The target is UPF0102 protein A2231_02605, from Candidatus Firestonebacteria.

Target sequence: MFWKKLLGNSGETLAAIYLQKNGYKIIARNYKCRYGEIDIIAKEKNTWCFIEVKAIAKSKSESPFDTIGKKKMEHIENTAAHYVAENKLGNERVRFDAVGIRISAGKQEIELVKGIL

Starting nanobody, numbered sequentially along the chain: QVQLQESGGGLVQAGGSLRLSCAASGRTSSIKTMGWFRQAPGKEREFVATIMSIGDATYYTDSVKGRFTISRDNAKNTVYLQMNSLKPDDTAVYYCAAKERFPFNPEAFVNADYWGQGTQVTVSS

Predicted starting complex, target first:
């Protein structure tokens, strides 16, 4: 996944900064387990948020997050379930969010979508 | 299709213990959680306990915490509910339930994709 590698650290850092400005507290980045990976784990108030960071095509006219694949979402859910179990968060509220990063003409635009499930 | 078969219900005196079992058969690979609900006469069915297929994370309704323990045997596709320190208020039909999604939020504990037929638990004074 070369685009994620090239954008990855810069993109995730931009997403993390954006999230902090929007009331999120960053808890972890690049959480991995045998079921998959979650780019950013954060809290917004009392909600644990599992966040996917994705590059968005310049020309997409509608929600960029309609294209997150069914298989990818299953891996994200399984990984979040592992995190919840490992950290004993069974009574906590959970939400899945996405941060899209659009690149056009050297400019980066960031979009946050809450509740992508 | 997933079929759920409960066993282990019965009559027990207050303070006693009982162990319920629920065996799942069919297309069980799609199941993300299994658990127990109960329904006492004249009352609505209520959530009791659930266990996730990943990490064996467990959730309990407040009235059973510390007394009931849910566990699973992955090799047998079976979930158990160990009920200790039973009270007359625990008298109910206990239903095994299964979901194809993880119950990440409280709202997820009000319904299930598959239900067993129920097993009666009666706790006498």
């Amino acid at each position: 996944m070369f685009w994620k590698k090239l954008l990855g650290n810069s993109g995730e850092t931009l997403a993390a900064i954006y999230l902090q400005k929007n009331g999120y507290k960053i808890i972890a980045r690049n959480y991995k387990c045998r079921y998959g990976e979650i780019d950013i784990i954060a809290k917004e108030k009392n909600t644990w948020c599992f966040i996917e960071v994705k590059a968005i095509a310049k020309s997409k006219s509608e929600s960029p997050f309609d294209t997150i694949g069914k298989k990818k979402m299953e891996h994200i859910e399984n990984t979040a379930a592992h995190y919840v179990a490992e950290n004993k968060l069974g009574n906590e509220r959970v939400r899945f969010d996405a941060v899209g990063i659009r690149i056009s003409a050297g400019k980066q635009e960031i979009e946050l979508v809450k509740g992508i499930l | 299709q997933v079929q759920l078969q409960e066993s282990g219900g019965g009559l027990v005196q207050a303070g006693g213990s009982l162990r319920l079992s629920c065996a799942a058969s069919g297309r069980t690979s799609s199941i993300k959680t299994m658990g127990w609900f109960r329904q006492a006469p004249g009352k609505e069915r209520e959530f009791v306990a659930t266990i996730m297929s990943i990490g064996d994370a467990t959730y309990y309704t407040d009235s059973v915490k510390g007394r009931f323990t849910i566990s699973r045997d992955n090799a047998k596709n079976t979930v158990y509910l160990q009920m200790n320190s039973l009270k007359p208020d625990d008298t109910a039909v206990y239903y095994c339930a299964a979901k194809e999604r993880f119950p990440f939020n409280p709202e997820a504990f009000v319904n299930a994709d598959y239900w067993g037929q129920g097993t009666q638990v009666t706790v006498s004074s």

Nothing here was measured in a lab: every structure and every outcome is a computer prediction.

With A57F/K99A in place, the binder was predicted to underperform the starting design, which remained the template (the best design so far, on which each mutant was built). The binder's A57, in CDR2, had rested against target A85, while its K99, in CDR3, had no consistent partner. The mutant could not be placed on the target with confidence. Phenylalanine may have been too bulky beside the target helix, but either swap could have caused the loss.

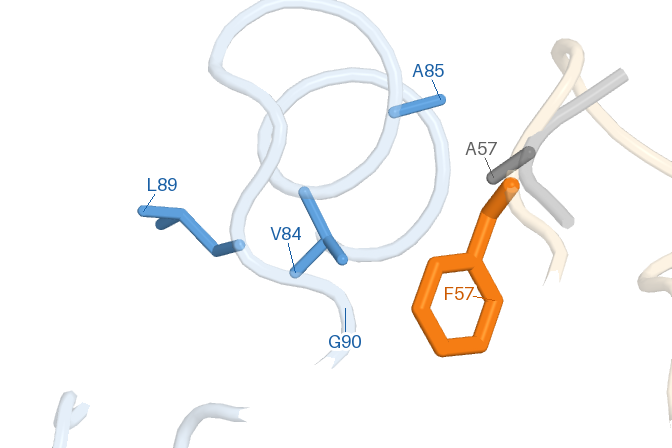
A57F near target V84, A85, L89 and G90, with the old side chain in gray, the new one in orange and the target's residues in blue. The close-ups each come from a single predicted structure, whose polar contacts are dashed; the text follows the consensus of the predictions, so the two can differ.

Following I54Y, the nanobody was predicted to bind far more weakly. Its I54, in CDR2, had nestled among target Y35, N78, A81 and H82, and with tyrosine there no reliable binding arrangement emerged. A niche that suits a compact, branched hydrocarbon probably had too little room for a long aromatic side chain.

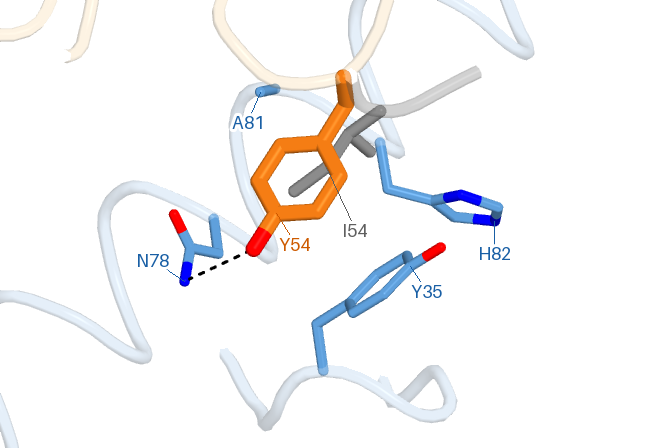
I54Y among target Y35, N78, A81 and H82.

When E107R was made in the binder's CDR3, predicted binding went down sharply. E107 had formed a salt bridge with target R93, and the mutant's position on the target was uncertain. Reversing the charge likely turned an attraction into a repulsion between arginines.

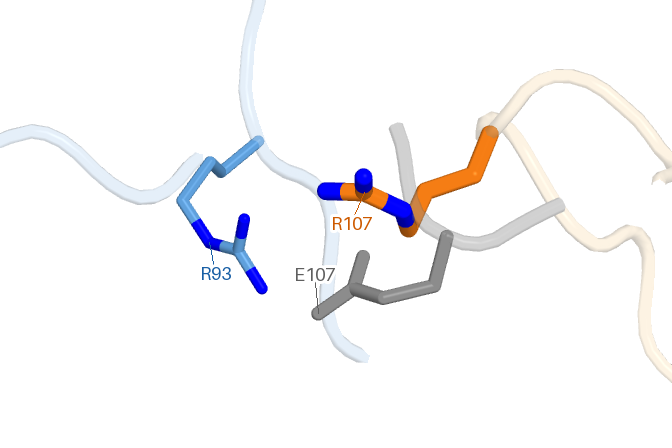
E107R beside target R93, with the mutant overlaid on the template's pose.

For the R101Y mutant, the computed result was a large loss in binding relative to the template. The binder's R101, in CDR3, had made a salt bridge with E77 on the target helix. Tyrosine cannot supply that positive charge and is less flexible than arginine, which may be why no convincing complex was found.

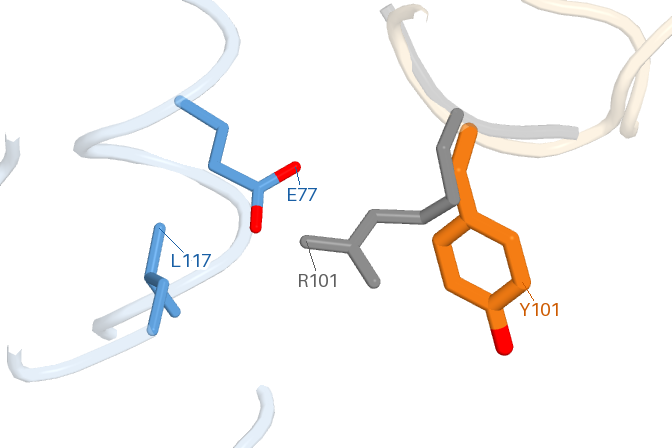
R101Y overlaid on the template's pose, near target E77 and L117.

K32P/N105R yielded what was predicted to be a much looser binder. In the template, K32 in CDR1 had paired its charge with target E74, and N105 in CDR3 had hydrogen bonded to the backbone of target V94. The mutant gave no trustworthy pose. Proline removes the charge and constrains the loop, while arginine is probably too long to reproduce asparagine's hydrogen bond, so both swaps were plausible culprits.

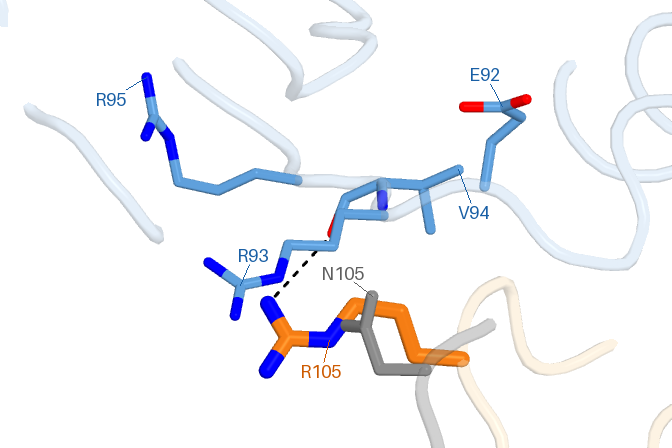
N105R alongside target E92, R93, V94 and R95.

With K32W in place, the binder fell far short of the template in the prediction. The swap removed the amine that had formed the salt bridge with target E74, and it was no longer clear how the nanobody would sit. A large indole ring seemed a poor fit for this acidic, polar part of the helix.

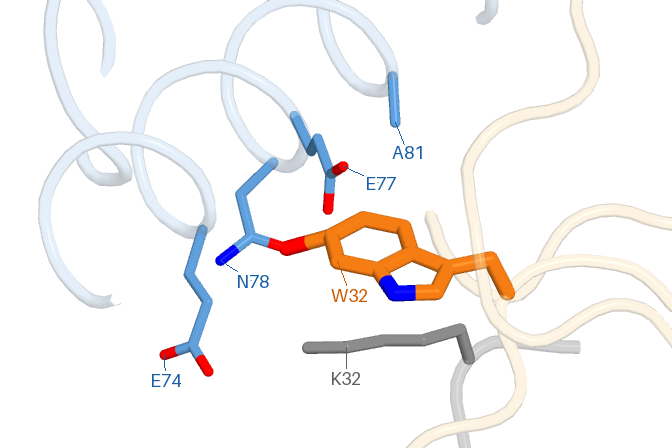
K32W near target E74, E77, N78 and A81.

Following K32A, modelled binding was weaker. Alanine made no lasting contact with the target, and new packing between binder N105 and target R93 did not make up for the missing salt bridge to target E74. Since both a small and a large neutral residue lost ground, lysine's charge probably mattered, with tryptophan's bulk adding a further penalty.

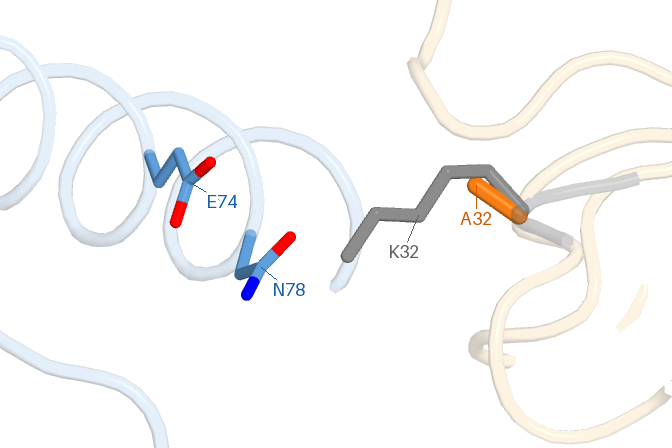
K32A beside target E74 and N78.

When F102G was made, predicted binding fell a long way. The binder's F102, in CDR3, had covered target E77, N78 and A81, and the mutant could not be positioned with confidence. Glycine removes the ring and loosens the loop, and either effect may have hurt.

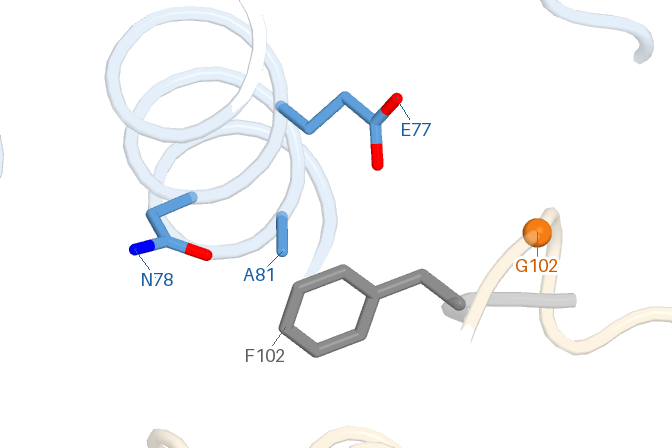
F102G overlaid on the template's pose, near target E77, N78 and A81.

For Y59L, the computed result was a loss in binding relative to the template. The binder's Y59, in CDR2, had lain against G90 in a target loop, whereas leucine only grazed target G90 and N91. Glycine leaves the backbone exposed, and a flat ring probably covered that surface better than a shorter, branched side chain could.

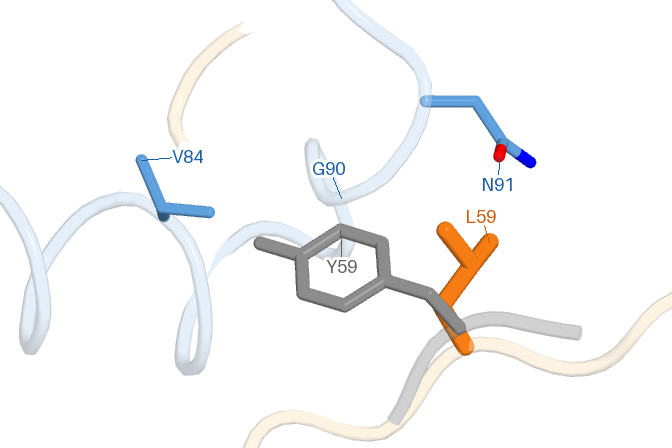
Y59L near target V84, G90 and N91.

A108E/V110R, applied to CDR3, yielded a binder predicted to be tighter, and it became the template. Neither position touched the target consistently, before or after. Elsewhere, binder N105 gained packing against target R93, while binder A57 and F102 eased away from target A85 and E77, respectively. These contacts did not explain the gain, and neither swap could be credited alone.

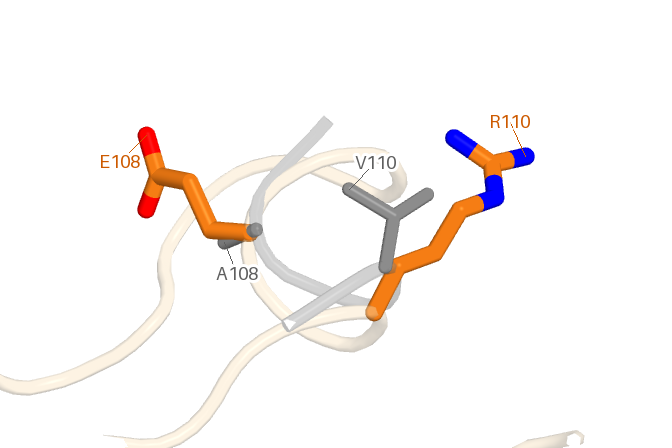
A108E/V110R, with no target residue close enough to be drawn.

With F102A/F104S in place, the binder was predicted to underperform the new template by a wide margin. Its F102 had sat on target N78 and A81, and its F104, also in CDR3, had reached between helix and strand to meet target E77, A80, A81, V84, V94 and F96. No dependable pose remained, likely because losing both rings stripped away much of the hydrophobic contact.

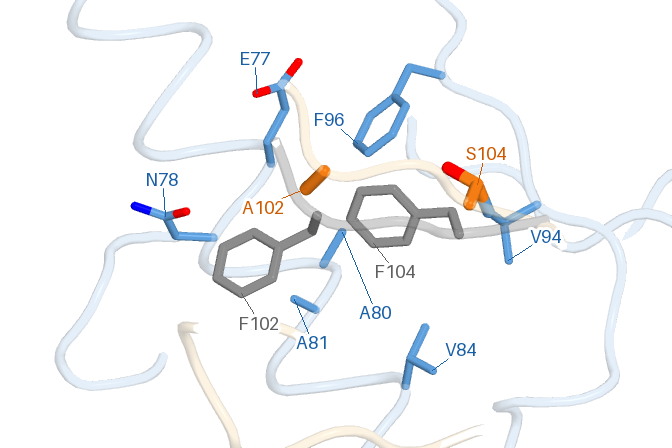
F102A/F104S among target N78, A80, A81, V84, V94 and F96.

Following R101N, the nanobody was expected to bind more weakly. The salt bridge to target E77 vanished and asparagine found no regular partner, although binder K32 picked up a hydrogen bond to target N78. Together with R101Y, this suggested that the position needs a long, positively charged side chain.

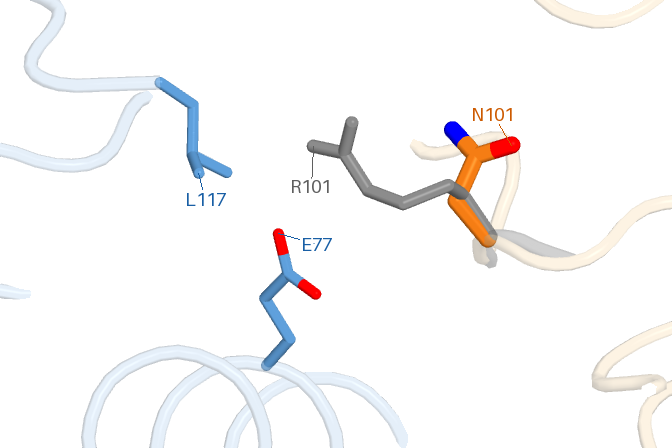
R101N near target E77 and L117.

When I54M/F104L was made, predicted binding dropped steeply. Binder I54 had touched target Y35, N78 and H82, and binder F104 had filled the patch around target A80, V94 and F96. Both swaps kept hydrophobic character, yet the complex became uncertain. Shape therefore appeared to matter at one or both sites.

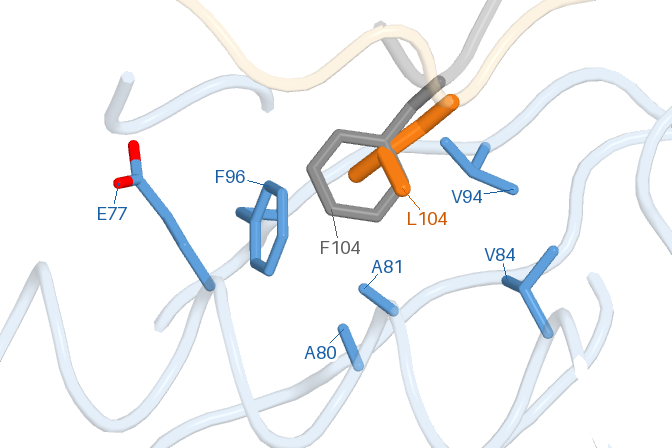
F104L among target A80, A81, V84, V94 and F96.

For F104L/P106R, the prediction was a large loss relative to the template, with no reliable placement on the target. Leucine again replaced the binder's well-packed ring, and its CDR3 neighbor P106, which had only brushed target R93, became a positive residue near that arginine. Poorer filling, charge repulsion or a floppier loop could each have contributed.

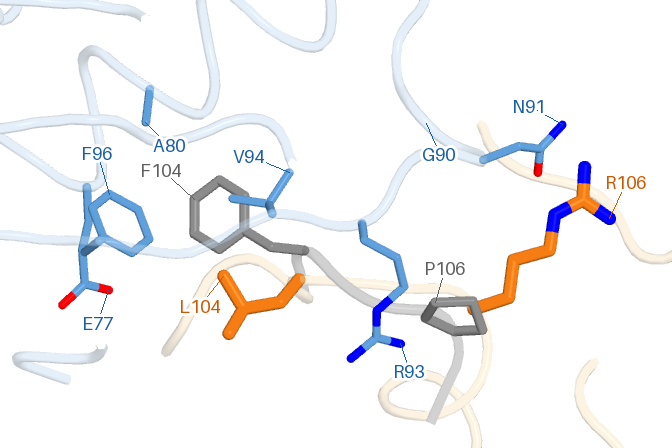
F104L/P106R overlaid on the template's pose, near target A80, R93, V94 and F96.

I54E/F102Y yielded a far looser binder in the prediction. Binder I54 had packed against target Y35, N78 and H82, and binder F102 against target N78 and A81, but the mutant's contacts could not be read with confidence. Burying a charge or a hydroxyl without a partner is costly, and either might have been the problem.

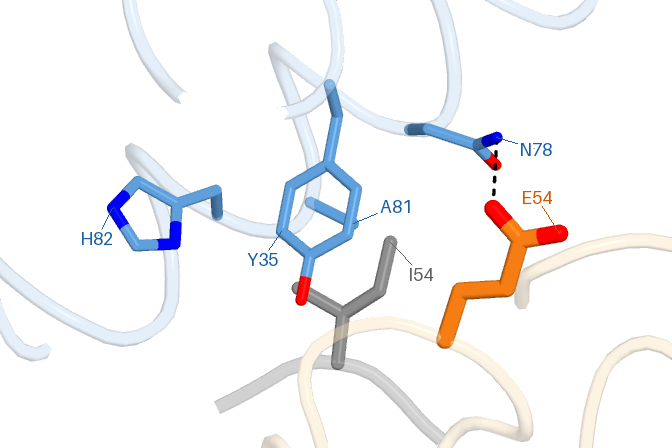
I54E among target Y35, N78, A81 and H82.

With A57Q in place, the binder was predicted to outperform the template, and the swap was carried forward. Binder A57 had been only just in reach of target A85. Glutamine packed against that residue and hydrogen bonded to its backbone, so its extra length and polar tip probably accounted for the gain.

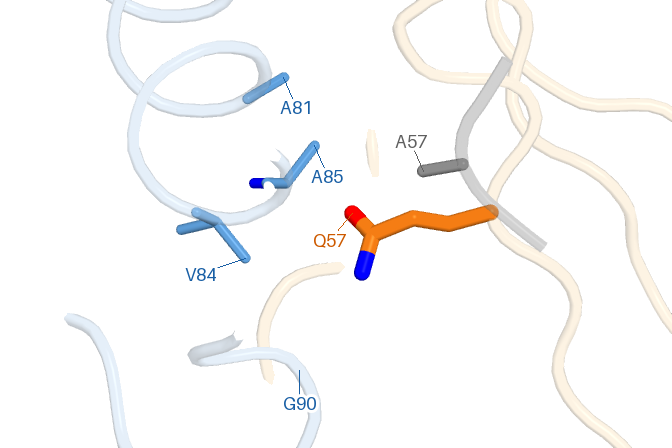
A57Q near target A81, V84, A85 and G90.

Following F104Y/N105A, modelled binding was much weaker. Binder F104 had been surrounded by target A80, A81, V84, V94 and F96, while binder N105 had leaned on target R93 and V94 and hydrogen bonded to the V94 backbone. The mutant had no well-defined pose. A hydroxyl in a greasy pocket, the missing amide, or both may have been responsible.

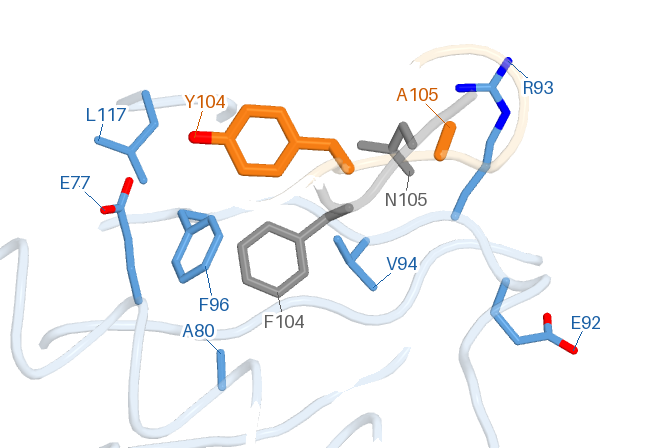
F104Y/N105A near target E77, A80, R93, V94 and F96.

The best design overall carried A57Q/A108E/V110R. It was predicted to be far better than the starting nanobody, with moderate confidence in its modelled interface.

Final sequence: QVQLQESGGGLVQAGGSLRLSCAASGRTSSIKTMGWFRQAPGKEREFVATIMSIGDQTYYTDSVKGRFTISRDNAKNTVYLQMNSLKPDDTAVYYCAAKERFPFNPEEFRNADYWGQGTQVTVSS

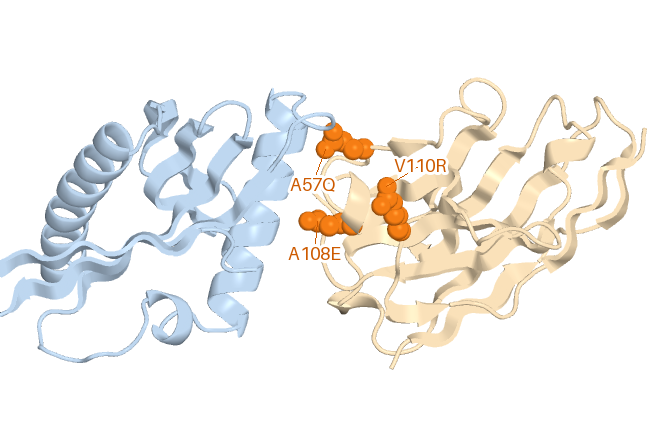
The final complex, with the target in pale blue, the binder in pale orange and the side chains of A57Q/A108E/V110R as orange spheres.

The predictions favored a binder with a closely fitted hydrophobic center: isoleucine at 54 against target Y35, N78, A81 and H82, phenylalanine at 102 on the target helix, and phenylalanine at 104 between that helix and target V94 and F96. Around it they favored complementary charges, with binder K32, R101 and E107 facing target E74, E77 and R93, respectively. Amides at binder positions 57 and 105 reached the backbone of target A85 and V94, and tyrosine at 59 covered target G90. The binder's E108 and R110 helped as a pair, for reasons the contacts left open.

The predictions argued against removing or reversing the salt-bridging charges, trimming the rings at binder positions 59 and 102, or putting a bulky ring at 54. Every mutant that altered binder F104 or N105 was also predicted to fare far worse, although neither was ever swapped alone.